The target is the molybdopterin synthase sulfur carrier subunit from Gammaproteobacteria.

Target sequence: MIDILYFARFRERLGVEREQVALSTPQQTVAMLMAELAERGDNWADIFKGTHQVLVAVNQEIVKPDSELNDGDEVGFFPPVTGG

Starting minibinder sequence: QKNKKEQEKLRGKRLLIVAIRRASKSFIRRLHRRLRSIAKELNNDDDDLILHLYALPDDDDDDNADITILAISKSEKKLSRAERAIERAIRRLQ

A model of the two together, with the target as the first chain:
Amino acid sequence: MIDILYFARFRERLGVEREQVALSTPQQTVAMLMAELAERGDNWADIFKGTHQVLVAVNQEIVKPDSELNDGDEVGFFPPVTGG
Amino acid sequence: QKNKKEQEKLRGKRLLIVAIRRASKSFIRRLHRRLRSIAKELNNDDDDLILHLYALPDDDDDDNADITILAISKSEKKLSRAERAIERAIRRLQ
Repeated sequence: MIDILYFARFRERLGVEREQVALSTPQQTVAMLMAELAERGDNWADIFKGTHQVLVAVNQEIVKPDSELNDGDEVGFFPPVTGG
Repeated sequence: QKNKKEQEKLRGKRLLIVAIRRASKSFIRRLHRRLRSIAKELNNDDDDLILHLYALPDDDDDDNADITILAISKSEKKLSRAERAIERAIRRLQ
């Protein structure tokens, strides 16, 4: 199980601040998680299909998209902080 | 690919979050100015520390917003210093 936290306008648009999900595979990556969230459709698709800029952290560290997720991880999604 | 560039630029840095509920618009403006000052002071000639403020208006209260402050740095020491400076600023501005 992992915790997902949505911040700022993502929290508002999704109507969810936090949710817990099961790992979809033993070697699930951040990129796979984002694709799976986009598959929910609606506002998840808008945010995670790449029309929005998304910053992602795992356990309070900014990581590569191919980083693997582990049981008990906390994943945070934020709007961009740079570029304007 | 702006998303990929920002993620790659910040990769490996750690973050700290400070949340404030129901902040007034004047408080938000003053805090934002203070955050820029804090970042300048703690960075010196370094651009490692980023302090960013997100504001979300409350649907039930147009005069107030929930705030998230995100501090990002490769230095845990700098994050601790930023946290204390942010907390001091919040106390003085309230």

Nothing here rests on measurement; every structure and every effect on binding is predicted.

The first mutant has glutamine in place of binder Glu6, arginine in place of Gln7 and alanine in place of Arg11. Glu6 hydrogen-bonds to target Val81 and Thr82, Gln7 to the backbone of target Val56 and Val63, and Arg11 lies against target Val63 and Lys64. Once these mutations are made, the predicted interaction is severely undermined. No reliable bound arrangement emerges, so the cause is unclear, and the starting design remains the incumbent.

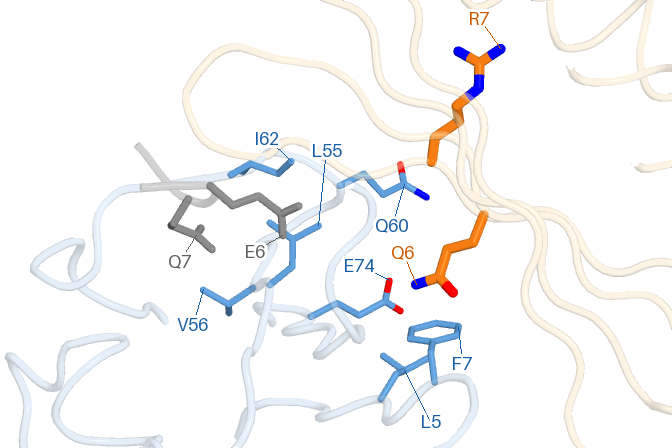
Glutamine at 6 and arginine at 7 are overlaid on the earlier pose near target Leu55 and Ile62, with old side chains gray, new ones orange and target residues blue. Each close-up shows one of several predicted models, with close polar atoms joined by dashes; the discussion ignores those that don't recur across predictions.

Next comes leucine in place of Glu6, the first-helix residue that rests on target Pro80 and hydrogen-bonds to target Val81 and Thr82. According to the prediction, this mutant binds worse than the incumbent. Leucine keeps only the Pro80 contact, and its side chain's inability to form hydrogen bonds probably explains the loss.

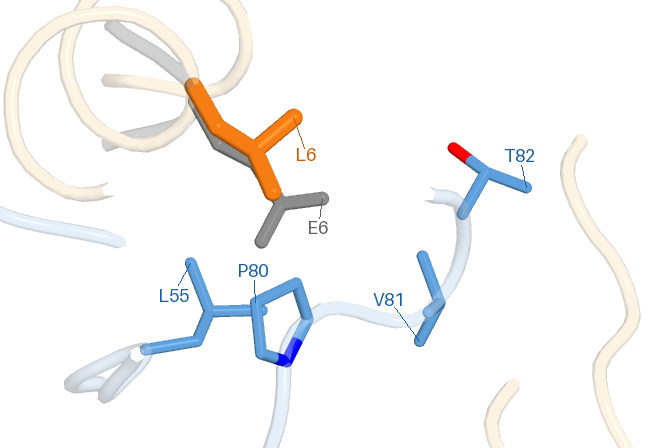
Leucine in place of Glu6, beside target Pro80, Val81 and Thr82.

The third mutant has asparagine in place of Lys2, proline in place of binder His52 and valine in place of Leu56. Lys2 touches target Gln53, His52 hydrogen-bonds to the backbone of target Val81, and Leu56 covers target Ala8, Arg9 and Glu12. Its predicted affinity, set against the incumbent, comes out far behind. The binder has no dependable placement. Proline, lacking a backbone NH, may disrupt the second strand, though its effect is not isolated.

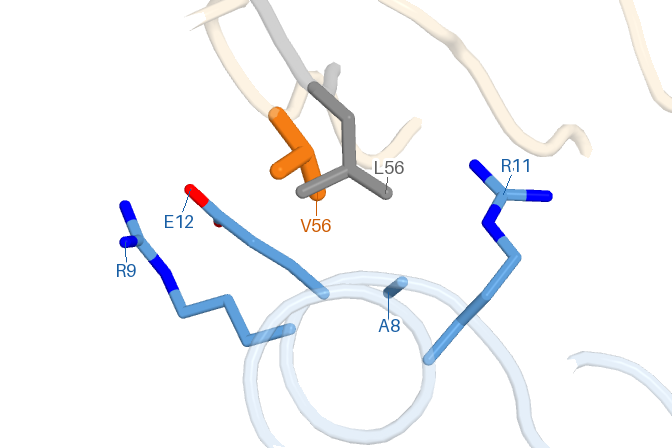
Valine in place of Leu56, near target Ala8, Arg9 and Glu12.

Now take isoleucine in place of Leu15 and alanine in place of Leu56. In the first strand, Leu15 meets target Ala57, Gln60 and Phe78, while Leu56 lies over target Ala8, Arg9 and Glu12. Note that this pair is expected to strengthen the complex, so it becomes the incumbent. Ile15 keeps leucine's contacts, including a backbone hydrogen bond with Gln60, and adds target Ile62; Ala56 gives up Arg9. Broader hydrophobic packing at 15 is a plausible reason, but either mutation could be responsible.

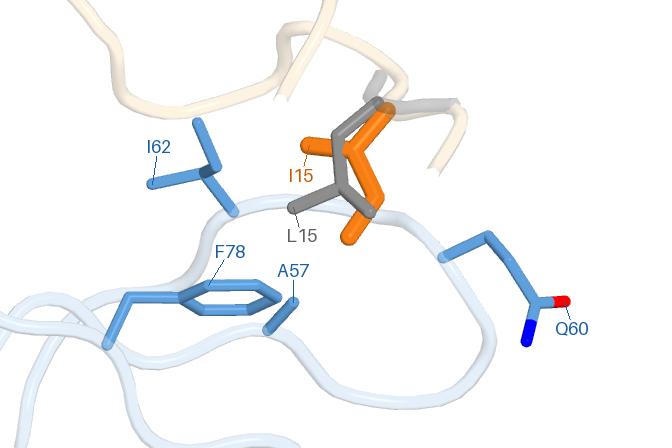
Isoleucine in place of Leu15, among target Ala57, Gln60, Ile62 and Phe78.

The fifth mutant has aspartate in place of Gln7, tryptophan in place of Tyr54 and glutamate in place of Leu70. Gln7 now hydrogen-bonds to the backbone of target His52, and both Tyr54 and Leu70 lean on target Phe78. With these mutations made, the modelled interaction is greatly weakened. New contacts cannot be assigned, but burying a carboxylate against phenylalanine is one likely cost.

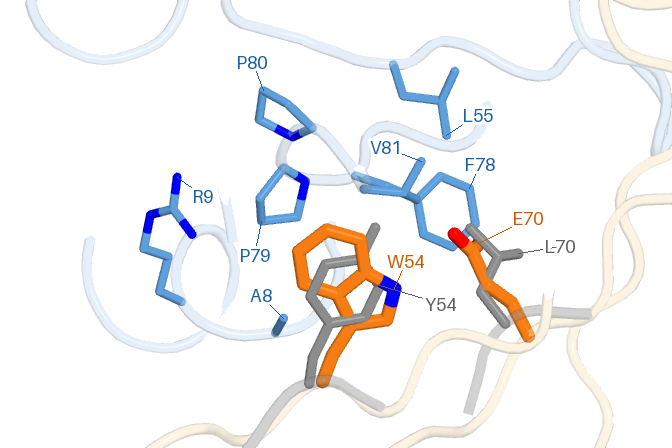
Tryptophan at 54 and glutamate at 70, overlaid on the earlier pose near target Phe78 and Pro79.

Consider leucine in place of Gln7, aspartate in place of binder Arg11 and phenylalanine in place of Gly12. Gln7 bonds to target His52, Arg11 sits by the similarly charged target Lys64, and Gly12 pairs backbone to backbone with target Ile62. The prediction has this mutant binding far worse than the incumbent. Its position on the target is uncertain. Aspartate might suit Lys64, but losing glycine's flexibility in the loop could outweigh that.

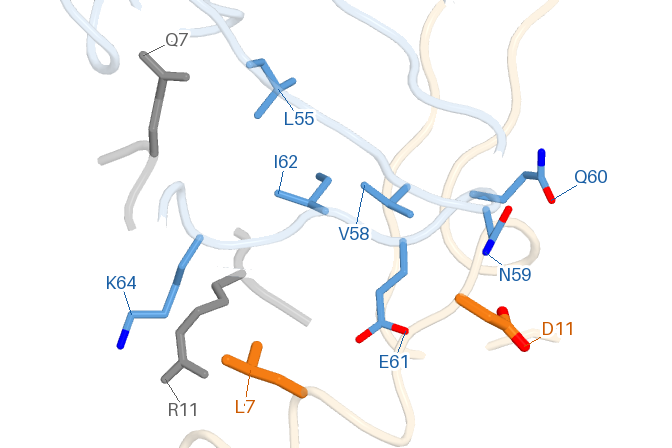
Leucine at 7 and aspartate at 11, overlaid on the earlier pose near target Leu55 and Lys64.

The seventh mutant carries serine in place of binder Arg11 and tyrosine in place of Arg14. These arginines touch target Lys64 and Gln60, respectively. Its computed affinity falls far behind the incumbent's. No convincing complex is obtained, leaving no contacts to explain the drop.

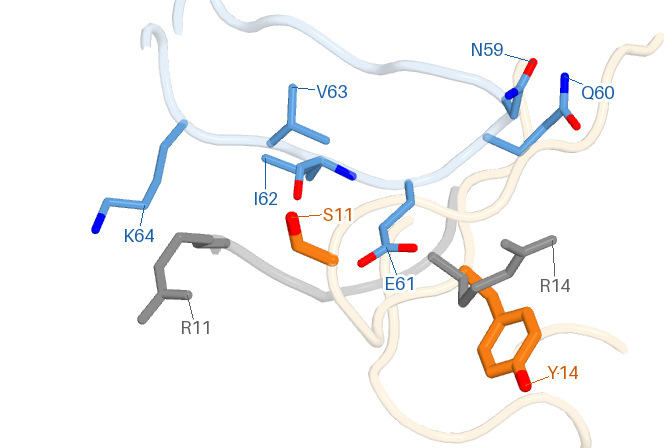
Serine at 11 and tyrosine at 14, overlaid on the earlier pose near target Gln60 and Lys64.

Next are leucine in place of Gly12 and glycine in place of Lys13, two loop residues that share backbone hydrogen bonds with target Ile62. These mutations are expected to weaken the complex sharply. The binding geometry is unresolved; moving the glycine along by one position may alter the turn that presents the backbone to the target.

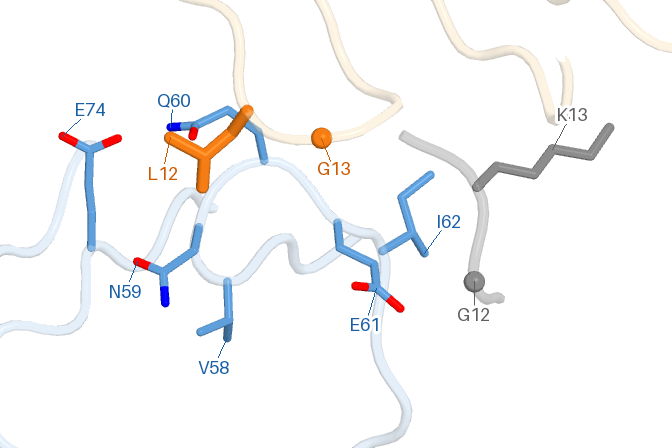
Leucine at 12 and glycine at 13, overlaid on the earlier pose near target Glu61 and Ile62.

The ninth mutant has only isoleucine in place of Lys13, whose backbone pairs with target Ile62. Once this mutation is made, the predicted interaction is badly undermined, with no trustworthy bound structure. A backbone contact alone does not explain a side-chain preference, but β-branched isoleucine may fit the loop's conformation poorly.

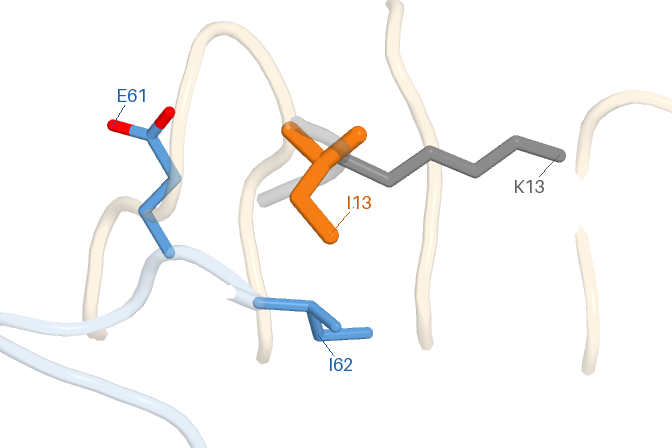
Isoleucine at 13, overlaid on the earlier pose beside target Glu61 and Ile62.

In the binder's first helix, take arginine in place of Gln7 and valine in place of Leu10. Gln7 bonds to the backbone of target His52, and Leu10 rests against target Ile62. According to the prediction, this mutant binds much worse than the incumbent. It finds no settled position. Valine may be too short to cover Ile62, although arginine could also contribute.

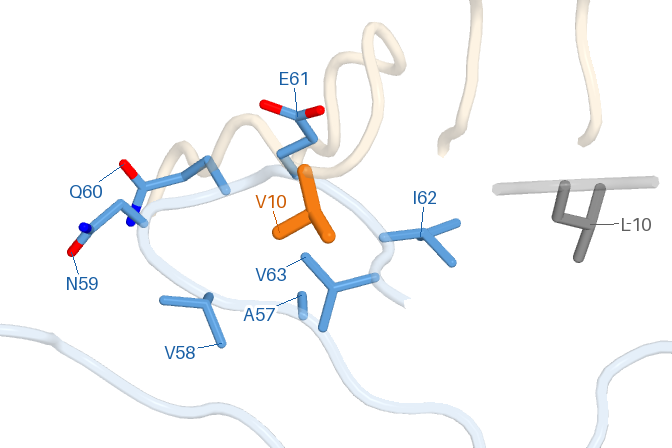
Valine at 10, overlaid on the earlier pose near target Ala57 and Ile62.

The eleventh mutant has serine in place of Asn3, glutamate in place of Gln7 and methionine in place of Ile17. Asn3 and Gln7 hydrogen-bond to target Thr82 and His52, respectively, and Ile17 contacts target Phe7 and Phe78. Its modelled affinity, set against the incumbent, comes out far behind. Ser3 bonds to target Gln53 and Met17 retains both phenylalanines, but Glu7 only grazes target Gln53 and Val54. Binder Asp66 also loses its salt bridge with target Arg11. The lost polar contacts may together account for the decline.

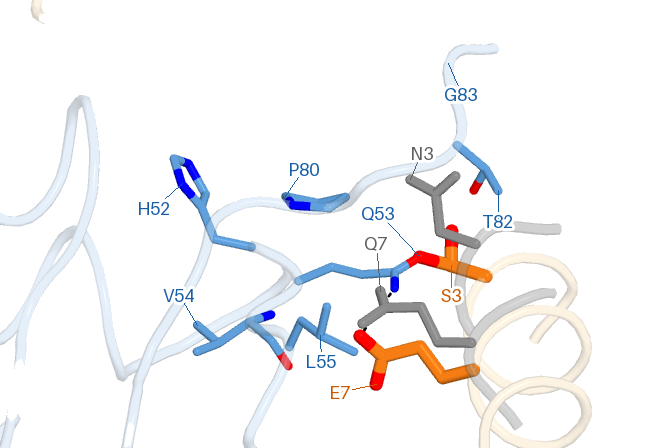
Serine at 3 and glutamate at 7, near target His52, Gln53, Val54 and Thr82.

Next comes tyrosine in place of binder Arg11, which holds its positive charge close to target Lys64. Note that this mutation is expected to strengthen the complex, and it is carried forward. Tyr11 lies against target Val63 and Lys64, and binder Gln7 gains a hydrogen bond to the backbone of target Val54. The neutral ring probably relieves repulsion while supplying a broad packing surface. Removing the charge is no guarantee, as the earlier combinations containing serine or aspartate here show.

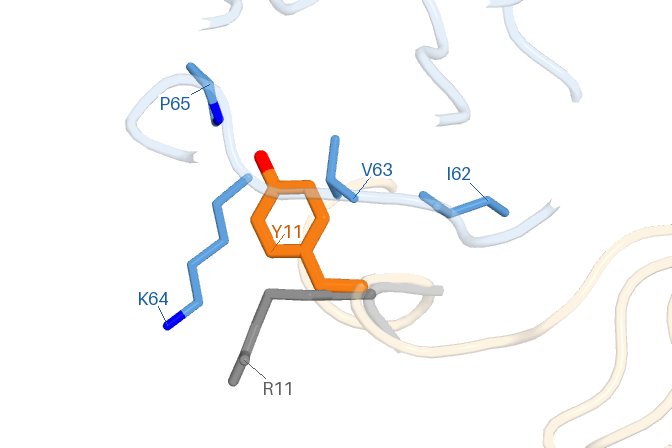
Tyrosine in place of binder Arg11, beside target Val63 and Lys64.

The thirteenth mutant has valine in place of Leu10 alone, altering a contact with target Ile62. Once it is made, the computed interaction is severely undermined, and no credible docking remains. This time the loss belongs to valine, probably through its shorter reach or its poorer fit to a helix.

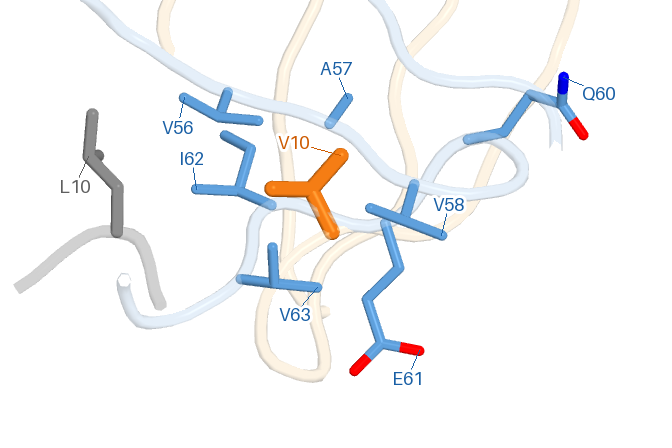
Valine at 10, overlaid on the earlier pose near target Ile62 and Val63.

Consider valine in place of Tyr54. This second-strand tyrosine contacts target Ala8, Phe78 and Pro79 and hydrogen-bonds to the Pro79 backbone. The mutant is predicted to bind far worse than the incumbent. The valine reaches only Ala8; elsewhere, binder Ile15 loses target Ala57 and binder Ala56 loses target Glu12. A small aliphatic group apparently cannot stand in for the ring and its hydroxyl.

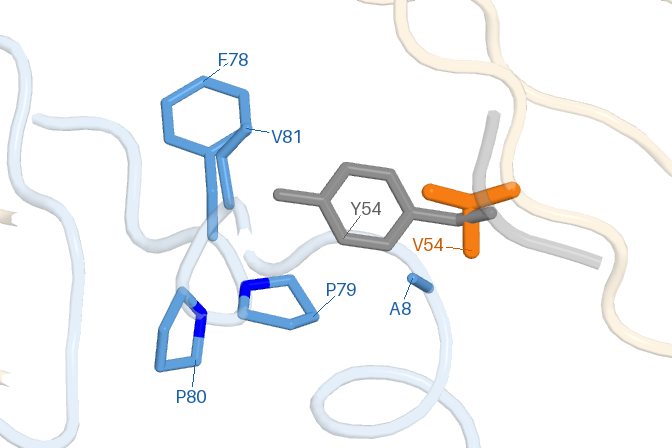
Valine in place of Tyr54, near target Ala8, Phe78 and Pro79.

The fifteenth mutant has phenylalanine in place of Gln7, lysine in place of Ile15 and valine in place of binder His52. Gln7 and His52 bond to the backbone of target Val54 and Val81, respectively, while Ile15 sits among target Ala57, Gln60, Ile62 and Phe78. Its predicted affinity trails the incumbent's by a wide margin. No clear binding mode appears. A charge in the hydrophobic patch and the removal of hydrogen-bonding side chains are both plausible causes.

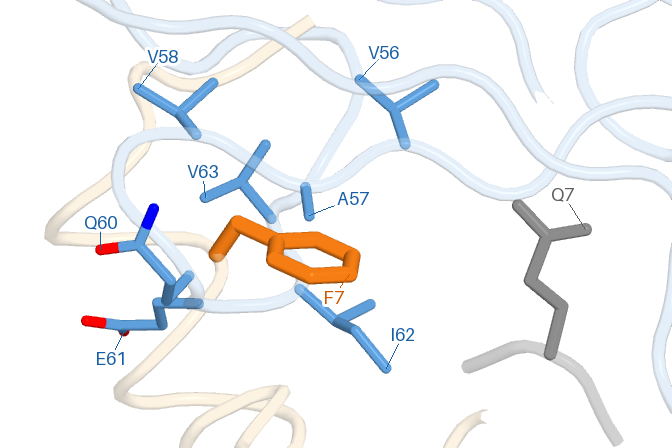
Phenylalanine at 7, overlaid on the earlier pose near target Val56 and Ile62.

Now take leucine in place of Asn3, glutamine in place of Gly12 and tryptophan in place of Ile15. Asn3 only brushes the target, Gly12 pairs with the backbone of target Ile62, and Ile15 fits between target Ile62 and Phe78. These mutations are expected to weaken the complex greatly. The bound arrangement is uncertain; tryptophan may crowd the patch, or glutamine may strain the loop.

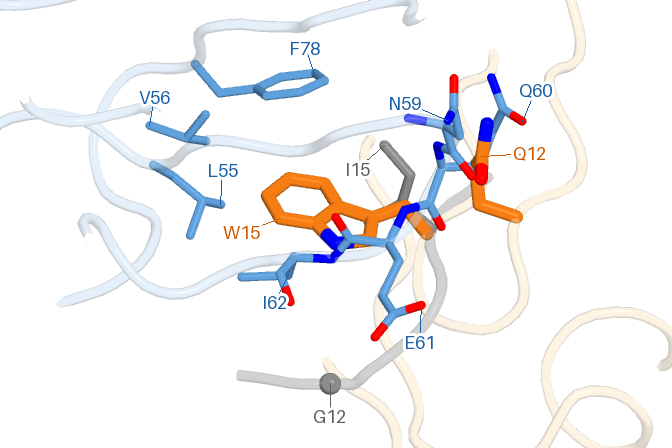
Glutamine at 12 and tryptophan at 15, overlaid on the earlier pose near target Gln60, Ile62 and Phe78.

The seventeenth mutant has alanine in place of Leu10, leucine in place of Tyr11 and glutamine in place of Arg14. The old residues touch, in turn, target Ile62, target Val63 and Lys64, and target Gln60. With these mutations made, the predicted interaction is heavily undermined. The binder cannot be placed reliably. Shortening Leu10 is a reasonable suspect given the valine result, though the other mutations may matter too.

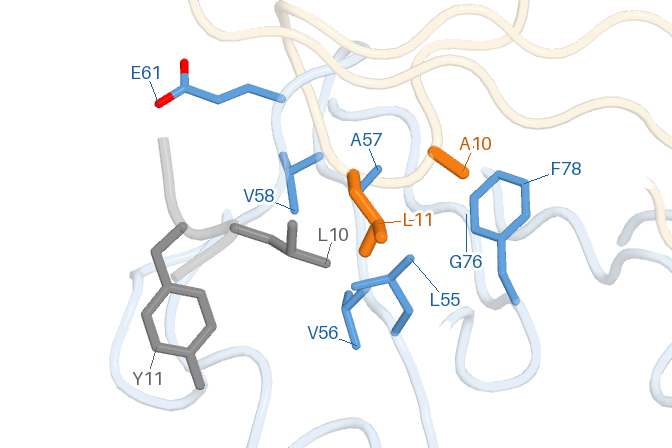
Alanine at 10 and leucine at 11, overlaid on the earlier pose near target Leu55, Ala57 and Phe78.

Next is glutamine in place of Tyr54, whose ring meets target Ala8 and Phe78 and which hydrogen-bonds to target Pro79. According to the prediction, this mutant binds far worse than the incumbent. Gln54 merely skims target Ala8, Pro79 and Pro80. The binder shifts, separating its Glu6, Gln7 and Arg14 from target Thr82, Val54 and Gln60, respectively. Hydrogen-bonding capacity without tyrosine's reach and flat surface seems insufficient.

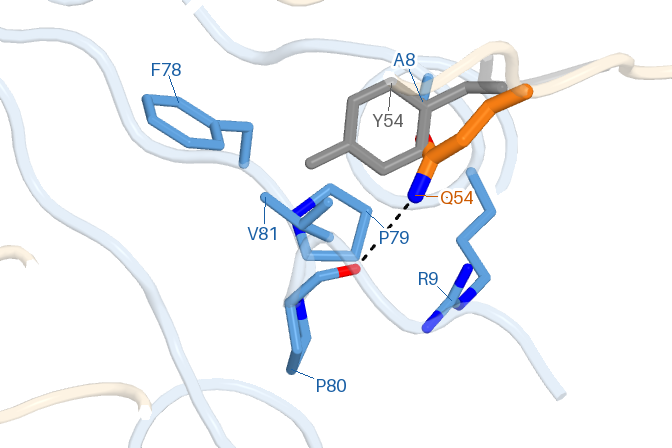
Glutamine in place of Tyr54, near target Ala8, Pro79 and Pro80.

The nineteenth mutant has asparagine in place of Gln7, valine in place of Ala56 and arginine in place of Asp59. Gln7 bonds to the backbone of target Val54 and touches target Leu55, Ala56 touches target Glu12, and Asp59 has no lasting target contact. Its predicted affinity, set against the incumbent, comes out ahead, and all three mutations are kept. Asn7 preserves the backbone bond, the new valine meets target Ala8 and Glu12, and Arg59 forms a salt bridge with Glu12. Binder Asn3 and Leu10 also gain contacts with target Pro80 and Leu55, respectively. Charge complementarity is an attractive explanation, but no mutant tests it alone.

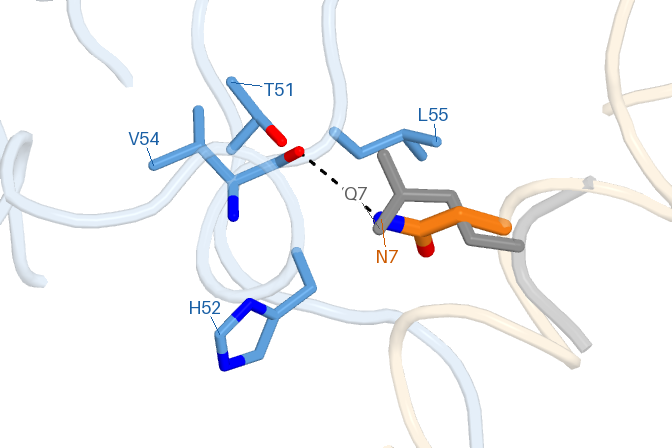
Asparagine in place of Gln7, near target His52, Val54 and Leu55.

This mutant is the best design overall and is predicted to bind far better than the start. It differs from that sequence at binder Asn7, Tyr11, Ile15, Val56 and Arg59.

Final sequence: QKNKKENEKLYGKRILIVAIRRASKSFIRRLHRRLRSIAKELNNDDDDLILHLYAVPDRDDDDNADITILAISKSEKKLSRAERAIERAIRRLQ

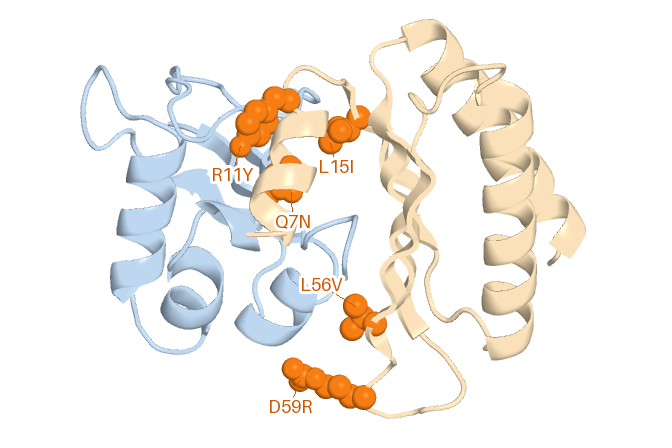
The whole final complex, with the target pale blue, the binder pale orange and side chains that differ from the start as orange spheres.

The predictions favor a binder that covers target Ile62 and Phe78 with hydrophobic side chains while hydrogen-bonding to the nearby target backbone. Single mutations make the strongest case for leucine at binder position 10, lysine at 13 and tyrosine at 54, and also support a hydrogen-bonding residue such as glutamate at 6. Binder Ile15, Ile17, Leu70 and Ile72 complete the modelled hydrophobic patch, while the backbone of Gly12, Lys13 and Ile15 pairs with target Ile62 and Gln60.

Around this core, the predictions favor tyrosine over arginine at binder position 11, beside target Lys64. With less certainty, because they arrive together, they favor a small neutral amide at 7, valine at 56 and a positive charge at 59 facing target Glu12. They disfavor shortening Leu10, removing the ring of Tyr54 and putting isoleucine at 13. Evidence from combined mutations also argues against replacing Gly12 or binder His52, and against placing charge or extra bulk in the hydrophobic patch.